Engineer: The target is a DUF2796 domain-containing protein from Cupriavidus.

Target sequence: MYSLLPRLLSAIALVATTLAGHAHAAEPHVHGQATLDVAVEGPVLSIALASPLDNVFGFERLPRTDAERAKVRQATATLRDGAALFRPSPEADCRLEAAQVHFGKLHHGLTGEGEAPHGQPQAGHQHADLDADYRFRCARPEALRSLEVRVFRLFPGVSRIAAQLAAETRQSGATLTPAQPRLRW

Starting binder sequence: MSAREKRRRREEYDIAAFRLYRRMLRIIDRLAPGLSPAEVAEARQIAFQIWVALKKIFDELLKNQ

Folding the sequences together gives this model.
């Protein structure tokens, strides 16, 4: 069956072309803003949150005080608690299977995990981001129709989330806010 | 390979695959001003299908180990 090959080649070419064309352009880093990518395939709900570290810590460096170290520990624990951050449609009966949080170049210094960085952070324009990935498994995926995002309540530094949803038959986007924190499909 | 090690490897694969999918989405977003809405939707659907296919490949790889 040849129908998938042209589509796969188009996607691969698209990725290669944009990587080459944007090698010298930085991704926007806007404090107060985060992105959320939500994908549904069968019984699996996959969620990715990306945010500047400032939104969750109030700084984008290694902590210098005991208060800052405590803030990092608490924020890290909250970020790892995917069920506290995200509530899928209750009727879908979704259970968190995995959560991983990575603090980019600062990850080793913040957590002691992973490899020590080889390169040094750029001076002057210090930006550090987190990426958090979550996977839920839903016993009744046909009832999955919404996702309540509780990030705003738990991290008041996040004021807007650009959310994108992909499912087998639907793709959409929405801007979420503290007043409208629910992604529907 | 032990059941625990297979589960750990699968989690690593799933994370890597979903991150690749997200990078494809960000690239599509950057290209979107030069594409029609239909072209953007097709690219996003292809990226989604690649992600799904990778998960099926991981199922087979770990089944055979």
């Amino acid at each position: 069956m040849y129908s998938l090959l042209p589509r796969l080649l188009s996607a691969i070419a698209l990725v290669a072309t944009t990587l080459a064309g944007h090698a010298h352009a930085a991704e926007p880093h806007v404090h107060g803003q985060a992105t959320l990518d939500v994908a549904v395939e069968g019984p699996v709900l996959s969620i990715a949150l990306a945010s500047p570290l400032d939104n969750v810590f109030g700084f984008e460096r290694l902590p210098r005080t005991d208060a800052e170290r405590a803030k990092v520990r608490q924020a890290t624990a909250t970020l790892r608690d995917g069920a506290a951050l995200f509530r899928p449609s209750p009727e879908a009966d979704c259970r968190l299977e995995a959560a991983q949080v990575h603090f980019g170049k600062l990850h080793h210094g913040l957590t002691g995990e992973g490899e020590a960085p080889h390169g040094q952070p750029q001076a002057g324009h210090q930006h550090a981001d987190l990426d958090a990935d979550y996977r839920f498994r839903c016993a009744r995926p046909e009832a999955l129709r919404s996702l309540e995002v509780r990030v705003f309540r738990l991290f008041p530094g996040v004021s807007r989330i650009a959310a994108q949803l992909a499912a087998e038959t639907r793709q959409s986007g929405a801007t979420l806010t503290p007043a409208q924190p629910r992604l529907r499909w | 390979m032990s059941a625990r090690e297979k589960r750990r490897r699968r989690e690593e694969y799933d994370i890597a695959a979903f991150r690749l999918y997200r990078r494809m989405l960000r690239i599509i977003d950057r290209l979107a001003p030069g594409l029609s809405p239909a072209e953007v939707a097709e690219a996003r659907q292809i990226a989604f299908q690649i992600w799904v296919a990778l998960k099926k490949i991981f199922d087979e790889l770990l089944k055979n180990q």

Every structure and binding outcome here is a computed prediction, and nothing has been measured.

What does D29A do to the starting binder?

Analyst: That design ranks lower, so the starting sequence remains the baseline. D29, on the binder's first helix, hydrogen-bonds to the target's Q164, which alanine cannot do. The substituted binder has no reliably predicted position on the target, so its new contacts are unknown.

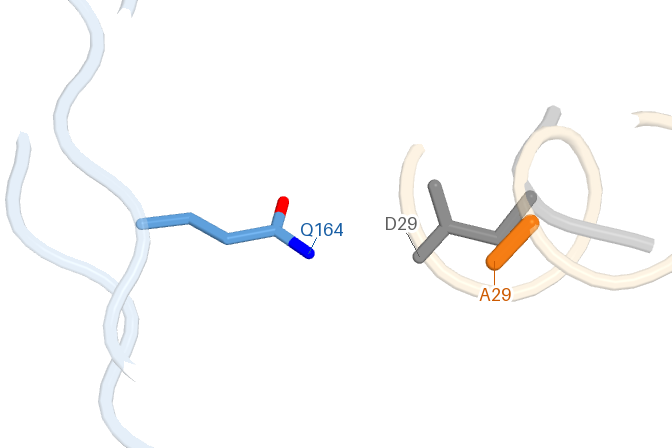
D29A beside the target's Q164, with the old side chain in gray, the new one in orange and target residues in blue. Dashes in these pictures mark polar contacts in a single prediction; only those that persist from model to model count as bonds in the text.

Engineer: What about I15F, on the same helix?

Analyst: It is predicted to bind far more tightly and becomes the baseline. Isoleucine rests against the target's Q100, whereas phenylalanine also reaches A98, A99, D133 and Y134. The broad aromatic ring probably covers surface that the smaller, branched side chain leaves exposed.

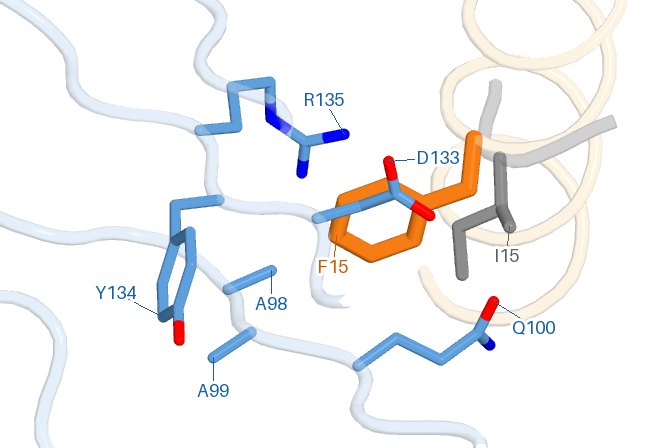
I15F among the target's A98, A99, Q100, D133, Y134 and R135.

Engineer: How do F18M and R44S fare together?

Analyst: Predicted binding is reduced, and neither is kept. The binder's F18 lies against the target's A39, S46, I47 and A48. With methionine there, the binder sits differently and the side chain meets the target's D131, A132 and D133 instead. Position 44, on the second helix, only grazes the target as either arginine or serine. Losing the ring is a plausible cause, but the two substitutions cannot be separated.

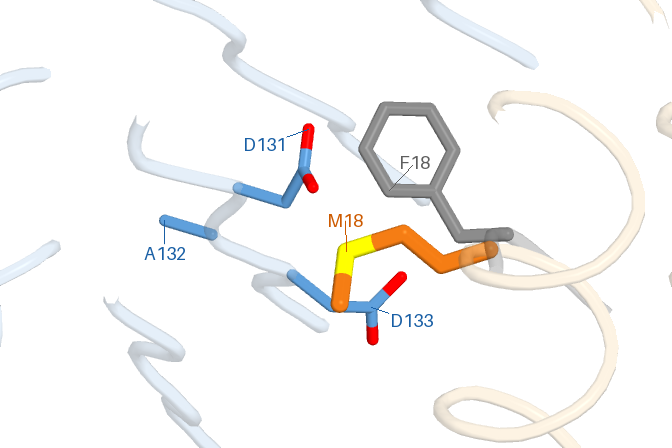
F18M near the target's D131, A132 and D133, with the old binder laid onto the new pose.

Engineer: And R7K, near the binder's N-terminus?

Analyst: Predicted binding is essentially unchanged, so the baseline keeps R7. Neither side chain makes a lasting contact with the target in this comparison, and both carry a positive charge.

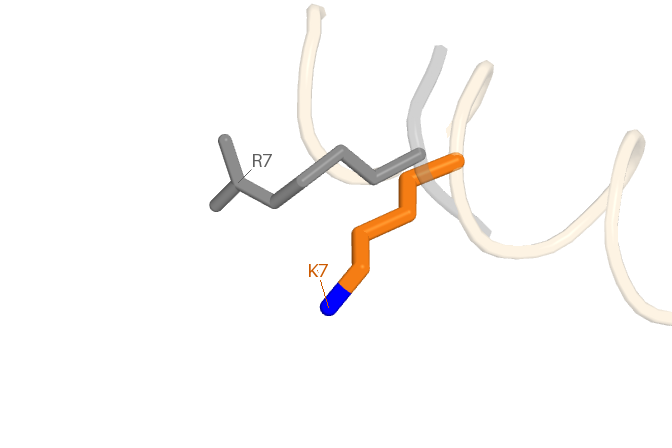
R7K, with no target residue close enough to be drawn.

Engineer: What happens with F18L and L25F?

Analyst: The pair ranks far lower and is dropped. Leucine at 18 keeps the target's S46 and A48 and adds D133, but loses A39 and I47. Position 25 goes from brushing the target's D37 to packing against Q164. The binder's Y21 also gains the target's A39 and A166, and its I50 gains A11, without rescuing the design. Both designs lacking F18 fare worse, which suggests the ring matters, though each carries another substitution.

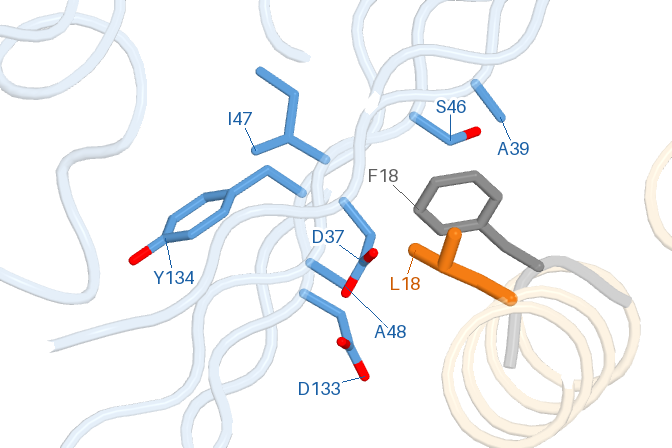
F18L with the target's D37, A39, S46, I47, A48, D133 and Y134.

Engineer: How does R19Q compare?

Analyst: It is predicted to bind more weakly, so R19 stays. The arginine forms a salt bridge with the target's D133. Glutamine still touches that aspartate and hydrogen-bonds to it, but a neutral amide probably cannot replace a positive charge on this acidic patch.

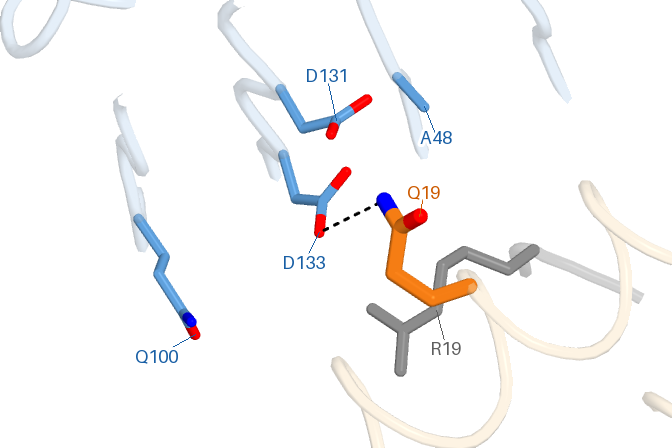
R19Q near the target's A48, Q100, D131 and D133.

Engineer: Back at position 29, what does D29N do?

Analyst: Predicted binding is sharply reduced, and the baseline is retained. Asparagine hydrogen-bonds to the target's Q164 just as aspartate does, so the contacts don't explain the drop. Both alanine and asparagine remove a negative charge, which may matter to the binder's own arginine-rich helix, but that is an inference.

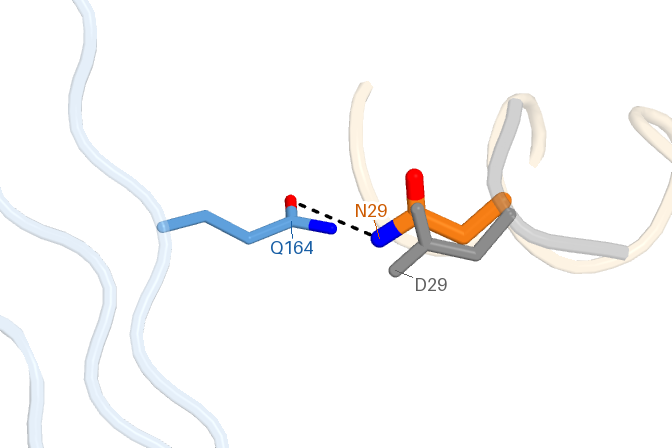
D29N beside the target's Q164.

Engineer: What comes of F15M?

Analyst: It is predicted to destabilize the complex greatly, so F15 remains. Methionine holds on to the target's Q100 and D133 but gives up A98, A99 and Y134, and the binder's R22 stops packing against the target's D37. With isoleucine also well behind phenylalanine, this site seems to need a wide, flat ring more than hydrophobicity alone.

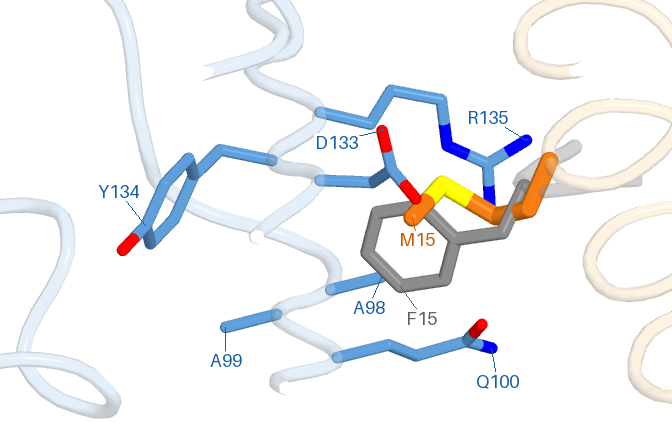
F15M among the target's A98, A99, Q100, D133, Y134 and R135.

Engineer: What about R44S with W51Q, both on the second helix?

Analyst: That design ranks much lower and is set aside. The binder's W51 covers the target's A39, E41 and S46, while glutamine scarcely reaches E41. Position 44 stays marginal, and the binder's E11 picks up the target's R135. The lost aromatic packing is the likelier cause, although neither substitution appears on its own.

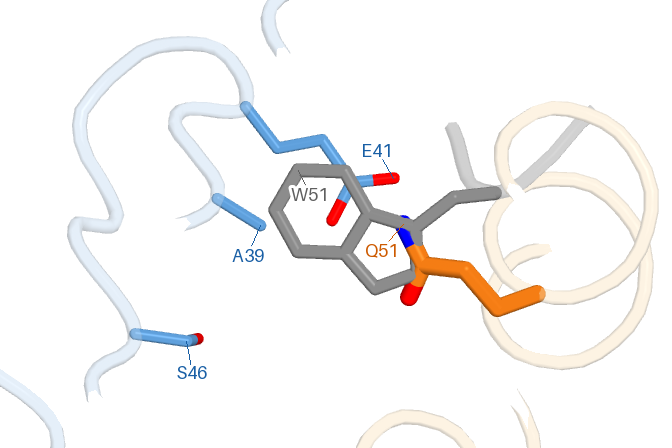
W51Q near the target's A39, E41 and S46.

Engineer: What is the outcome of R22I?

Analyst: It ranks about level with the baseline, which keeps R22. Arginine packs on the target's D37 and A48 and forms salt bridges with D37 and D131. Isoleucine retains only the D37 packing. Elsewhere, the binder's D29 and Q45 lose their hydrogen bonds to the target's Q164 and Q171. The binder's Y21 gains the target's A166, while its F48 trades A166 for E41. This repacking may compensate, but the contacts don't clearly explain why the lost polar interactions cost so little.

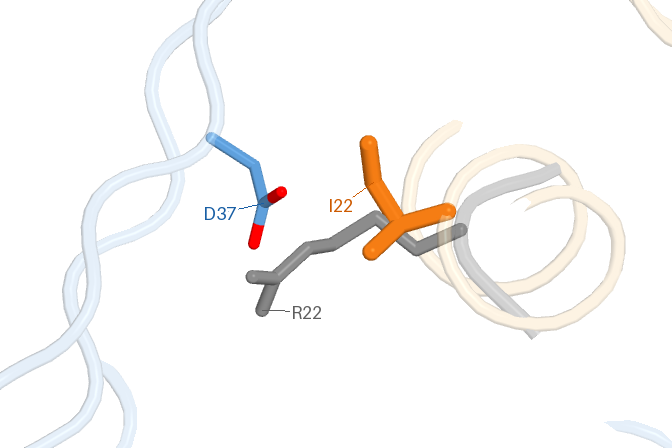
R22I beside the target's D37, with the old binder laid onto the new pose.

Engineer: And K55M, farther along the second helix?

Analyst: Predicted binding is improved, making this the new baseline. Lysine forms a salt bridge with the target's E41, whereas methionine packs against V44. The binder's W51 also gains the target's V40, while its I27 loses the target's L19. An exposed salt bridge competes with water and often contributes little, so nonpolar contact with the valine may be worth more.

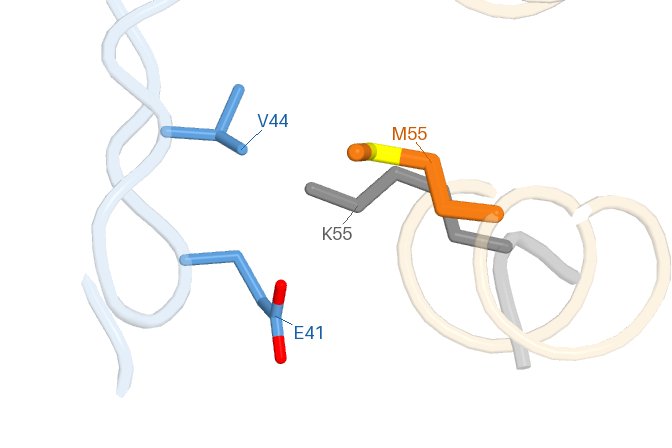
K55M with the target's E41 and V44.

Engineer: How does the combination of E11I and W51Y do?

Analyst: It is predicted to bind more tightly, and both substitutions join the baseline. Position 11 shifts from the target's A98 to R135, whose long side chain offers isoleucine some nonpolar surface. Tyrosine at 51 gives up tryptophan's contacts with the target's V40 and E41, but stays on A39 and hydrogen-bonds to S46. The binder's R22 also gains a salt bridge with the target's D133. Tyrosine preserves an aromatic ring, unlike glutamine, but either substitution could account for the gain.

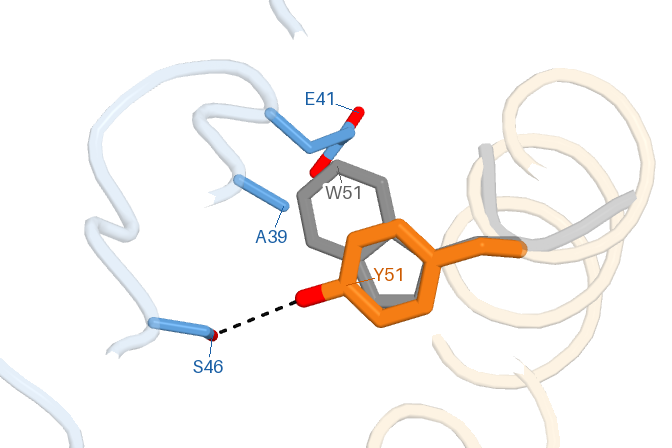
W51Y with the target's A39, E41 and S46, the old binder laid onto the new pose.

Engineer: What does R26K do?

Analyst: The design ranks lower, so R26 is kept. Arginine forms a salt bridge with the target's D37, while lysine finds no stable partner, and the binder's F48 slips off the target's A39. Since the charge is the same, arginine's longer reach and broad guanidinium group are probably what suit this position.

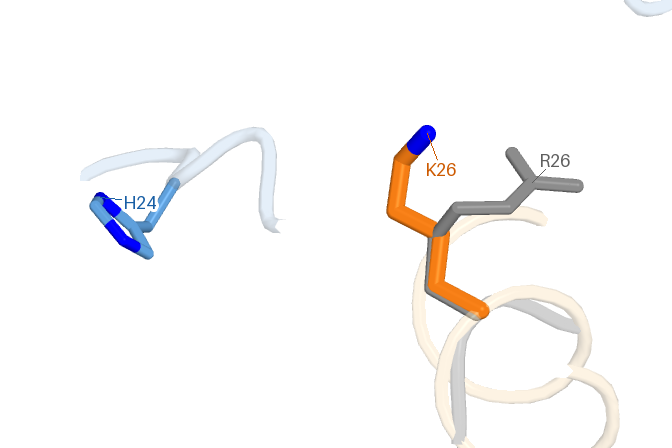
R26K near the target's H24, with the old binder laid onto the new pose.

Engineer: How about F48Y?

Analyst: There is no clear change in predicted binding, and F48 stays. Both rings pack against the target's A166, A167 and E168. Tyrosine adds hydrogen bonds to the backbone of the target's V40 and E168 but loses contact with A39. Those bonds may only repay the cost of taking its hydroxyl out of water.

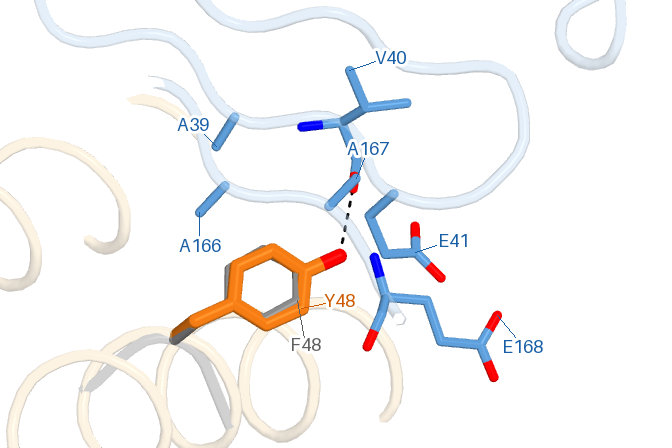
F48Y among the target's A39, V40, E41, A166, A167 and E168, with the old binder laid onto the new pose.

Engineer: What follows from Q45A?

Analyst: Predicted binding holds about steady, and the baseline stands. Glutamine hydrogen-bonds to the target's Q171, which alanine only skims. The binder's I11 gains the target's A98, and its F48 loses A39. The hydrogen bond appears dispensable, consistent with its loss in the R22I design.

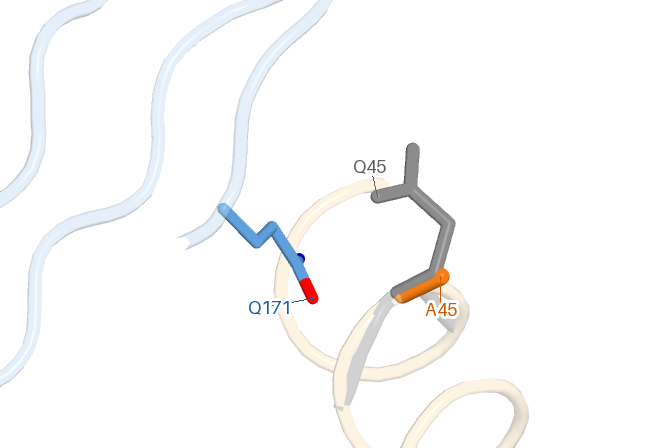
Q45A beside the target's Q171, with the old binder laid onto the new pose.

Engineer: And Q49K?

Analyst: It ranks much the same and is not carried forward. Neither glutamine nor lysine engages the target steadily, so the added charge has no evident partner. The binder's F48 again loses the target's A39, at no apparent cost.

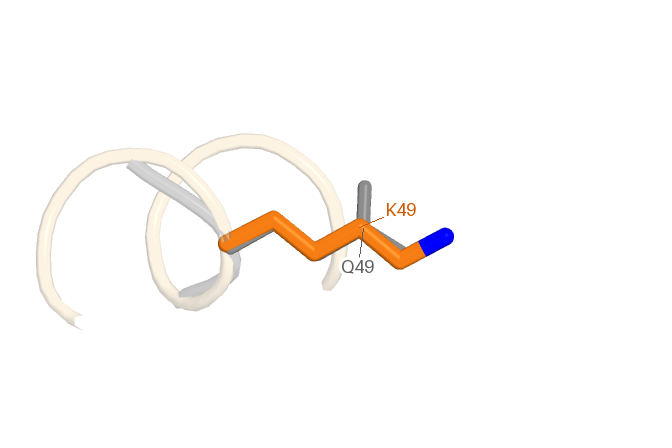
Q49K, with the old binder laid onto the new pose and no target residue close enough to be drawn.

Engineer: Which design is best overall?

Analyst: The one carrying E11I, I15F, W51Y and K55M. It ranks far higher than the starting binder, and its interface is predicted with confidence.

Final binder sequence: MSAREKRRRRIEYDFAAFRLYRRMLRIIDRLAPGLSPAEVAEARQIAFQIYVALMKIFDELLKNQ

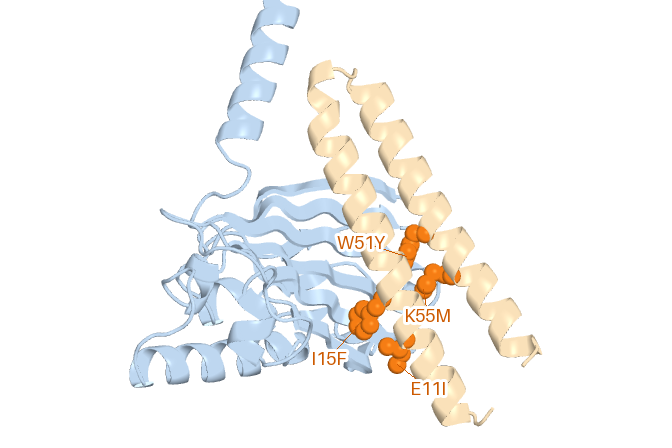
The final complex, with the target in pale blue, the binder in pale orange and the side chains that differ from the start as orange spheres.

Engineer: What does this target want from a binder?

Analyst: The predictions favor aromatic packing supported by well-placed arginines. On the binder's first helix, the clearest preference is phenylalanine at 15, spread over the target's A98 to Q100 and D133 to R135. Phenylalanine at 18 also appears important, against the target's A39 and S46 to A48. Arginine is preferred at 19, which hydrogen-bonds to the target's Q100 in the final model, and at 26, which pairs with D37. The binder's R22 bridges to acidic target residues too, yet tolerates isoleucine. Its D14 and I11 meet the target's R135, and aspartate is favored at 29 for reasons the contacts leave open.

On the second helix, the predictions favor methionine at 55 against the target's V44 and an aromatic ring at 51 over A39, with tyrosine supported only together with I11. Position 48 accepts phenylalanine or tyrosine, and positions 7, 45 and 49 tolerate the substitutions tried.

The changes to avoid are replacing the rings at 15, 18 or 51 with nonaromatic side chains, neutralizing 19 or 29, and putting lysine at 26, though the evidence at 18 and 51 comes from paired substitutions. An extra hydrogen bond or salt bridge is no guarantee of tighter predicted binding.